Researcher: The target is a GNAT family acetyltransferase from Rhodocyclales: MSDLRLLLASTDAEHCFAQELTKQNMEQLSKRHWGEWRSDVLSAHYPAWINFLISEGSEPIGYVGVEQKGEALSLHNLQIQDKYRNHGIGEWALREIAHQFPSCKSIEGSVFKDNRAVSFFKRQGFDVIGEDEHCLTIQKRT

The starting binder is a nanobody: QVQLQESGGGLVQAGGSLRLSCAASGSGVGNASMGWYRQAPGKQREFVAISGYTKTNYAGSVKGRFTISRDNAKNTVYLQMNSLEPEDTAVYYCNVEKNYMDYWGQGTQVTVSA

How does it sit on the target?

Modeller: The structures and outcomes here are all computed, not measured. Numbering runs sequentially along each chain, without an antibody scheme.

In the binder's CDR3, Tyr100 lies among target Thr22, Met26, Trp37 and Asn77, while Lys98 forms a salt bridge with target Asp132. Binder Ser33, Ile50, Asn95 and Glu97 gather around target His45, on a helix. CDR1 and CDR2 also hydrogen bond to the target strand carrying Glu67 and Lys69.

Researcher: What does Met101Val do in CDR3?

Modeller: It is predicted to destabilize the complex, so the starting design remains the running best. Methionine rests against target Trp34. Valine is shorter and branches near the backbone, so it may not reach that ring, but the variant has no reliable pose to confirm this.

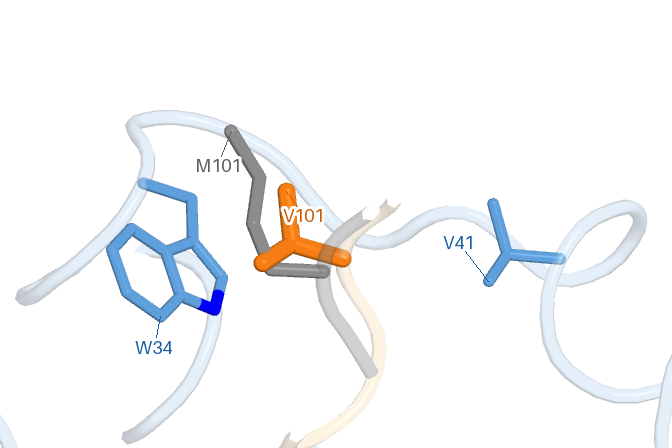
Met101Val beside target Trp34 and Val41, with the old side chain gray, the new one orange and target residues blue. In every panel, a dashed line is a polar contact in that particular model; the discussion ignores those that don't recur across predictions.

Researcher: And Tyr53Arg, in CDR2?

Modeller: The predicted effect is strongly negative. Tyrosine lies along the target from Glu67 to Gly70, hydrogen bonding through its own backbone to Glu67 and also bonding to the backbone of Gly70. The arginine variant cannot be placed with confidence. Losing the flat ring, or bringing positive charge near target Lys69, could be responsible.

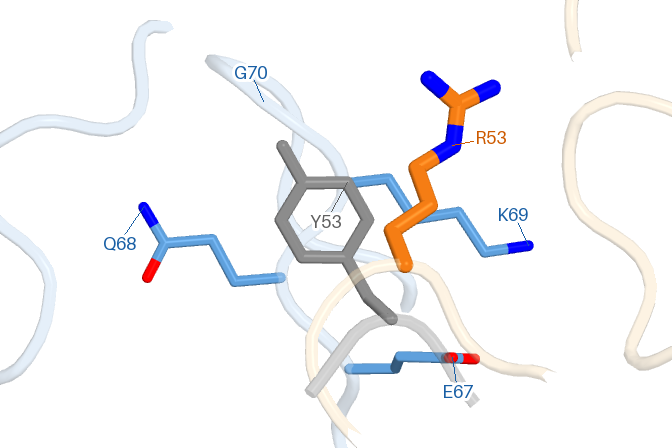
Tyr53Arg with target Glu67, Gln68, Lys69 and Gly70.

Researcher: How does Lys98Tyr fare in CDR3?

Modeller: It is predicted to destabilize the complex greatly. Lysine contacts target Ser110 and Cys135 and pairs its charge with target Asp132. A neutral tyrosine cannot form that salt bridge, which is a plausible cause, although this variant's pose is uncertain.

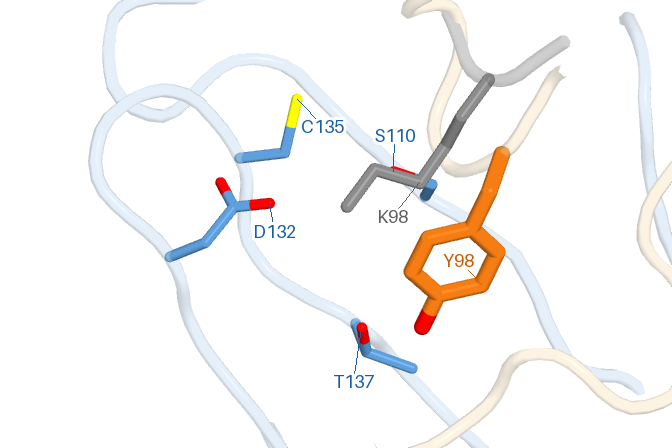
Lys98Tyr laid onto the earlier design's pose, with target Ser110, Asp132, Cys135 and Thr137.

Researcher: What about Asn31Ser in CDR1?

Modeller: The predicted effect is positive, and this variant becomes the running best. Asparagine hydrogen bonds to target Ser74 and sits against target Glu108. The smaller serine only grazes target Lys69, Ser74 and His76, and binder Tyr53 loses its bond to the backbone of target Gly70. These thinner contacts do not explain the gain.

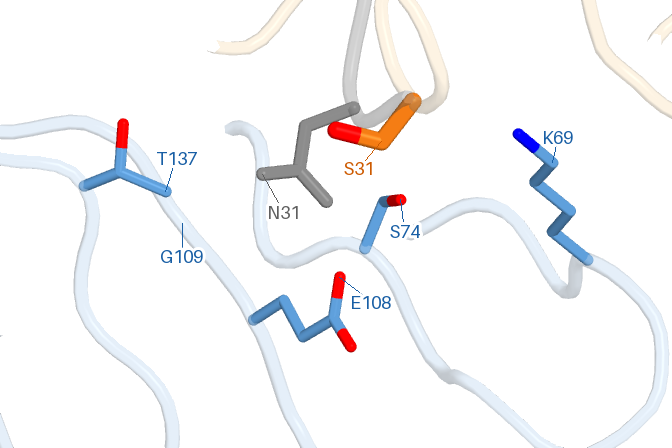
Asn31Ser near target Lys69, Ser74 and Glu108.

Researcher: With Ser31 carried forward, what does Glu97Leu do in CDR3?

Modeller: It is predicted to stabilize the complex substantially, making Asn31Ser/Glu97Leu the running best. Glutamate lies against target His45 without a salt bridge. Leucine keeps that contact and adds target Leu42 and Trp49. Burying an unpaired carboxylate costs favorable interactions with water, so a hydrocarbon side chain probably suits this largely nonpolar patch better.

Elsewhere, binder Ser27 gains contact with target Asp132, and binder Tyr100 with target Phe112. Binder Asp102 leaves target Val41 and forms a backbone hydrogen bond to target Trp34. These shifts may contribute too.

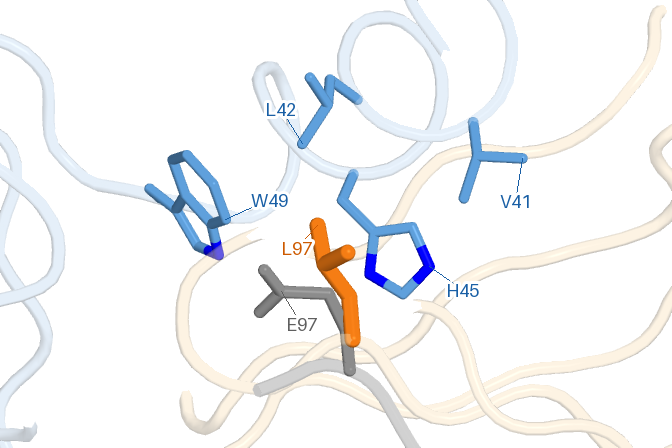
Glu97Leu with target Val41, Leu42, His45 and Trp49.

Researcher: On that double substitution, what follows from Gly52Leu in CDR2?

Modeller: A large negative effect is predicted. Glycine makes only glancing contact with target Ala48 and Glu67, and no trustworthy pose emerges with leucine. There may be too little room for a side chain, or the loop may need a backbone shape that glycine adopts more easily.

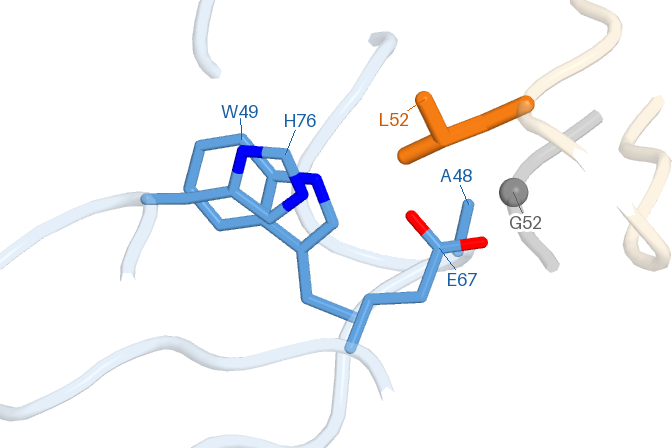
Gly52Leu near target Ala48, Trp49, Glu67 and His76.

Researcher: Back in CDR3, how does Met101Arg compare?

Modeller: Predicted stability is about the same, so methionine stays. In the running best it contacts target Trp34, Phe112, His134 and Cys135, of which arginine keeps only Trp34. Binder Asp102 loses its hydrogen bonding to that tryptophan and comes near the like charge of target Glu36. Meanwhile, binder Asn99 gains hydrogen bonds to target Trp34 and Ser110, which may offset the losses. Arginine's long chain perhaps supplies a reach that valine lacks.

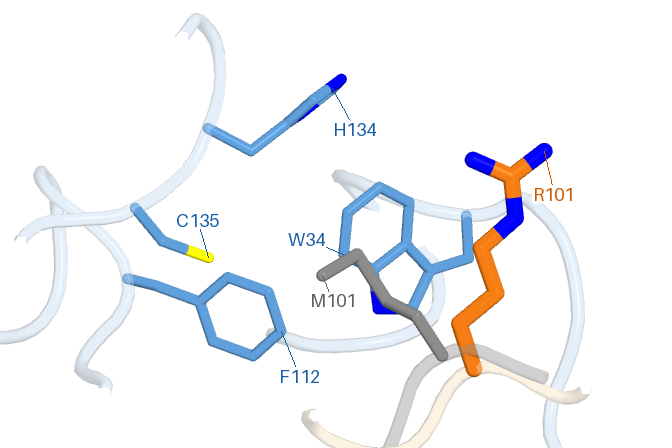
Met101Arg with target Trp34, Phe112, His134 and Cys135.

Researcher: What happens next door with Tyr100Phe?

Modeller: The predicted effect is neutral, and tyrosine is retained. Removing the hydroxyl removes the hydrogen bonds to target Asn77 and Gln79. The ring still nestles among target Thr22, Met26, Trp37, Asn77 and Phe112, and now meets Leu42 as well. This suggests that the ring's fit matters more than the hydroxyl's bonds.

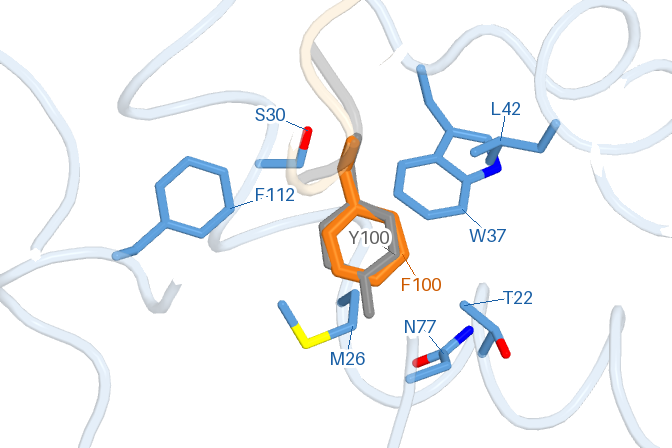
Tyr100Phe among target Thr22, Met26, Trp37, Leu42, Asn77 and Phe112.

Researcher: And Asn99Trp, in the same loop?

Modeller: That substitution is predicted to destabilize the complex. Asparagine fits against target Ser110, Phe112 and Cys135. Tryptophan gives up Cys135 and spreads onto target His76, Asn77 and Val111. The broader contact does not itself explain the loss, though the bulky ring might strain the loop or cover polar groups that prefer water.

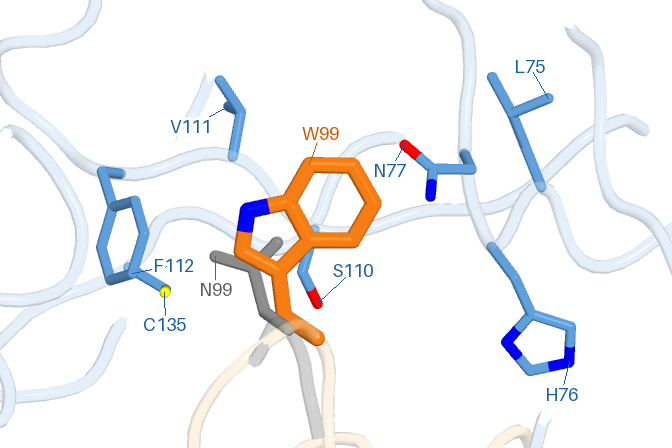
Asn99Trp with target His76, Asn77, Ser110, Val111, Phe112 and Cys135.

Researcher: What does Gly28Asp do in CDR1?

Modeller: Essentially no change is predicted, so glycine stays. It brushes target Thr137, and aspartate adds only a light touch on target Ser110. Binder Ser27 trades packing for a hydrogen bond with target Asp132, while binder Tyr53 loses its packing against target Glu67. Position 28 seems too peripheral for the charge to matter much.

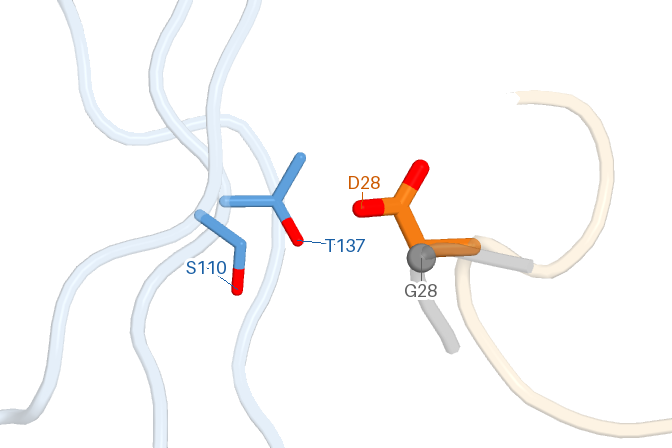
Gly28Asp near target Ser110 and Thr137.

Researcher: How about Asp102Phe in CDR3?

Modeller: Here the predicted effect is negative. Aspartate hydrogen bonds to target Trp34 through its backbone and its side chain. Phenylalanine loses that bonding and instead leans against target Trp34, Glu36, Arg38 and Val41. Apparently, laying a ring on this partly charged surface does not repay the loss.

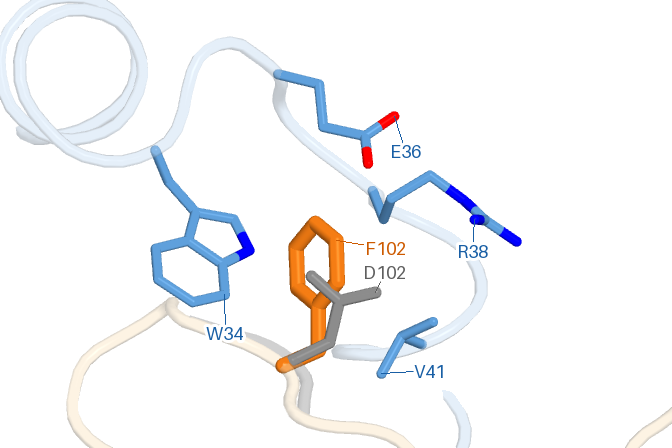
Asp102Phe with target Trp34, Glu36, Arg38 and Val41.

Researcher: What is the outcome of Ile50Thr in CDR2?

Modeller: It leaves predicted stability roughly level and is not carried forward. Isoleucine contacts target Ala44 and His45. Threonine, which branches in the same way, preserves those contacts and adds a hydrogen bond to the Ala44 backbone. That bond may just compensate for the smaller nonpolar surface.

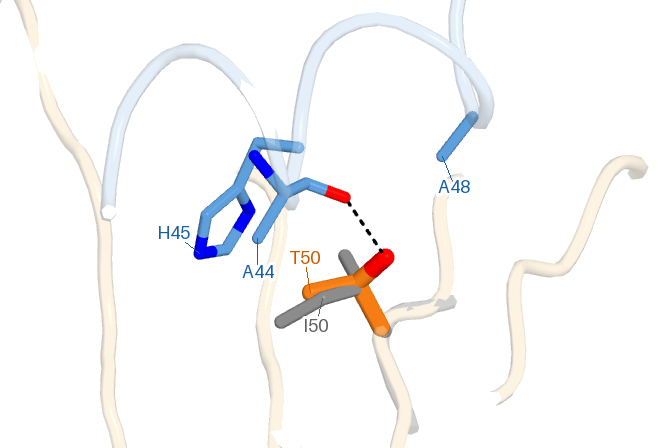
Ile50Thr beside target Ala44, His45 and Ala48.

Researcher: And Gly28Asn in CDR1?

Modeller: There is no appreciable predicted effect, and the running best stands. Where glycine skims target Thr137, asparagine skims that residue and target Ser110. Binder Ser27 gains a hydrogen bond to target Asp132, as it does in the aspartate variant, again without evident benefit.

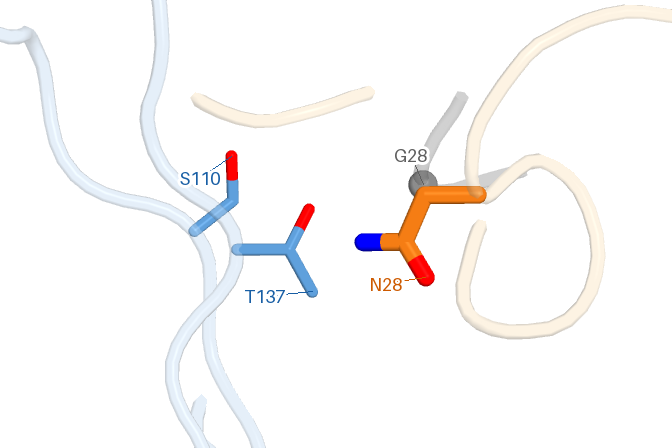
Gly28Asn near target Ser110 and Thr137.

Researcher: Further along CDR1, what does Ser33Ile do?

Modeller: It is predicted to destabilize the complex severely. Serine hydrogen bonds to target His45 and Trp49, whereas isoleucine presses against them with no hydroxyl to offer. Binder Asn95 also loses its bond to target His45, and binder Ile50 its contact with target Ala44. New packing elsewhere, against target Val41 and Leu42, does not rescue the variant. The likely cause is a bulky nonpolar group disrupting a compact polar network.

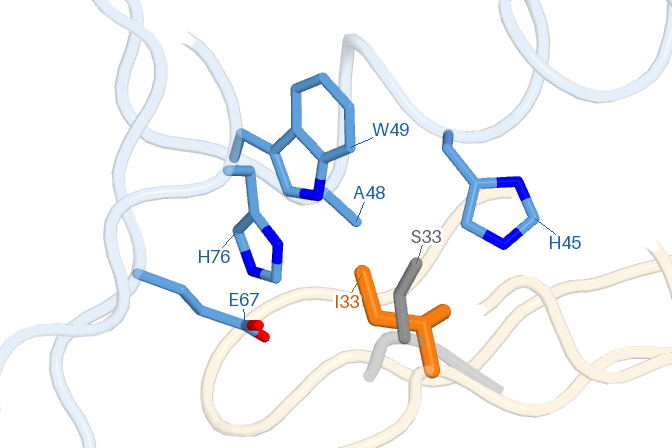
Ser33Ile with target His45, Ala48, Trp49, Glu67 and His76.

Researcher: How does Asp102Val behave in CDR3?

Modeller: The predicted effect is about neutral, so aspartate remains. Valine loses the side-chain hydrogen bond to target Trp34 but keeps the backbone one, and it contacts target Arg38 and Val41. Binder Ser33 also loses its bond to target His45. Comparison with phenylalanine suggests that the backbone bond at position 102 matters more than the charge.

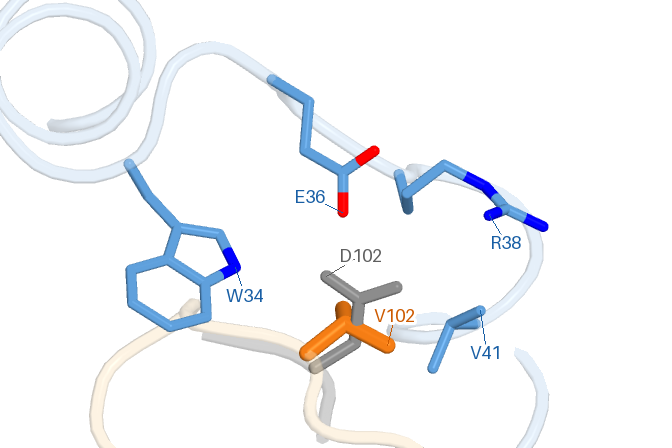
Asp102Val with target Trp34, Glu36, Arg38 and Val41.

Researcher: What about Asn57Trp in CDR2?

Modeller: Tryptophan there is predicted to destabilize the complex. Either residue rests against target Pro47, but only asparagine hydrogen bonds to the backbone of target Ala44. Binder Ile50 also loses contact with that alanine, so the larger side chain may loosen the fit of CDR2 along this helix.

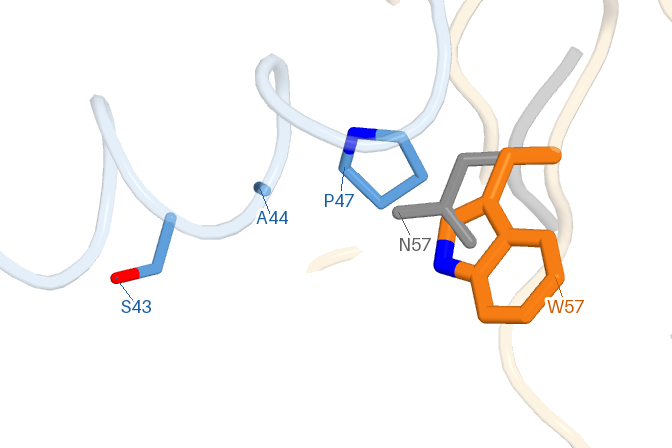
Asn57Trp beside target Ser43, Ala44 and Pro47.

Researcher: And Gly28Ala in CDR1?

Modeller: Predicted stability hardly moves, and glycine is kept. Its faint contact with target Thr137 gives way to no consistent contact for alanine. Binder Ser31 gains a hydrogen bond to target Ser74, while binder Ser27 loses its packing against target Asp132. This again fits a tolerant position at the rim.

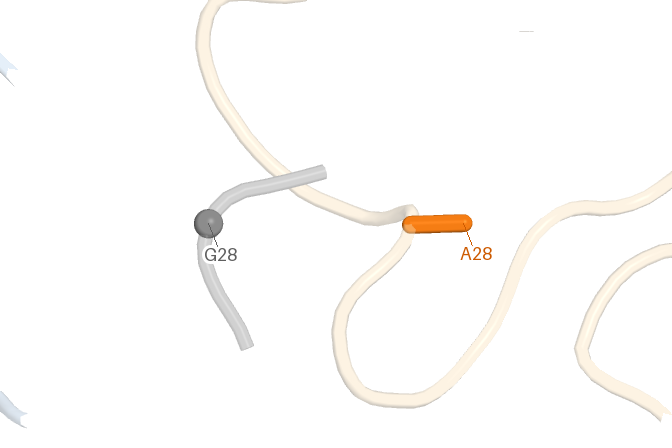
Gly28Ala with the old binder laid onto the new pose and no target residue close enough to draw.

Researcher: Which design is best overall?

Modeller: The one carrying Asn31Ser/Glu97Leu. Together, these substitutions are predicted to stabilize the complex greatly relative to the start, and the interface is modelled with confidence.

Its sequence is: QVQLQESGGGLVQAGGSLRLSCAASGSGVGSASMGWYRQAPGKQREFVAISGYTKTNYAGSVKGRFTISRDNAKNTVYLQMNSLEPEDTAVYYCNVLKNYMDYWGQGTQVTVSA

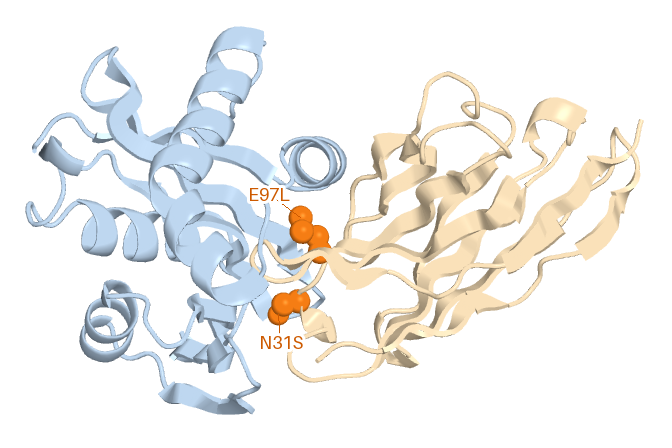
The whole final complex, with the target pale blue, the binder pale orange and the Asn31Ser/Glu97Leu side chains as orange spheres.

Researcher: What does this target want from a binder?

Modeller: Around target His45 and Trp49, the predictions favor nonpolar and polar groups side by side: leucine at binder position 97 and a small hydrogen-bonding serine at 33. In the binder's CDR3, they also favor lysine at 98 facing target Asp132, a compact residue at 99, an aromatic ring at 100 and a long side chain at 101. Aspartate and valine both suit 102, where each preserves the backbone bond to target Trp34.

Elsewhere in the binder, they favor glycine at 52, tyrosine at 53, asparagine at 57 and, for unclear reasons, serine over asparagine at 31. Position 50 accepts isoleucine or threonine, and 28 tolerates several small residues.

The predictions argue against added bulk at binder positions 33, 52, 57, 99 and 102, and against giving up the ring at 53, the charge at 98 or the reach at 101. Touching more of the target does not by itself improve predicted binding.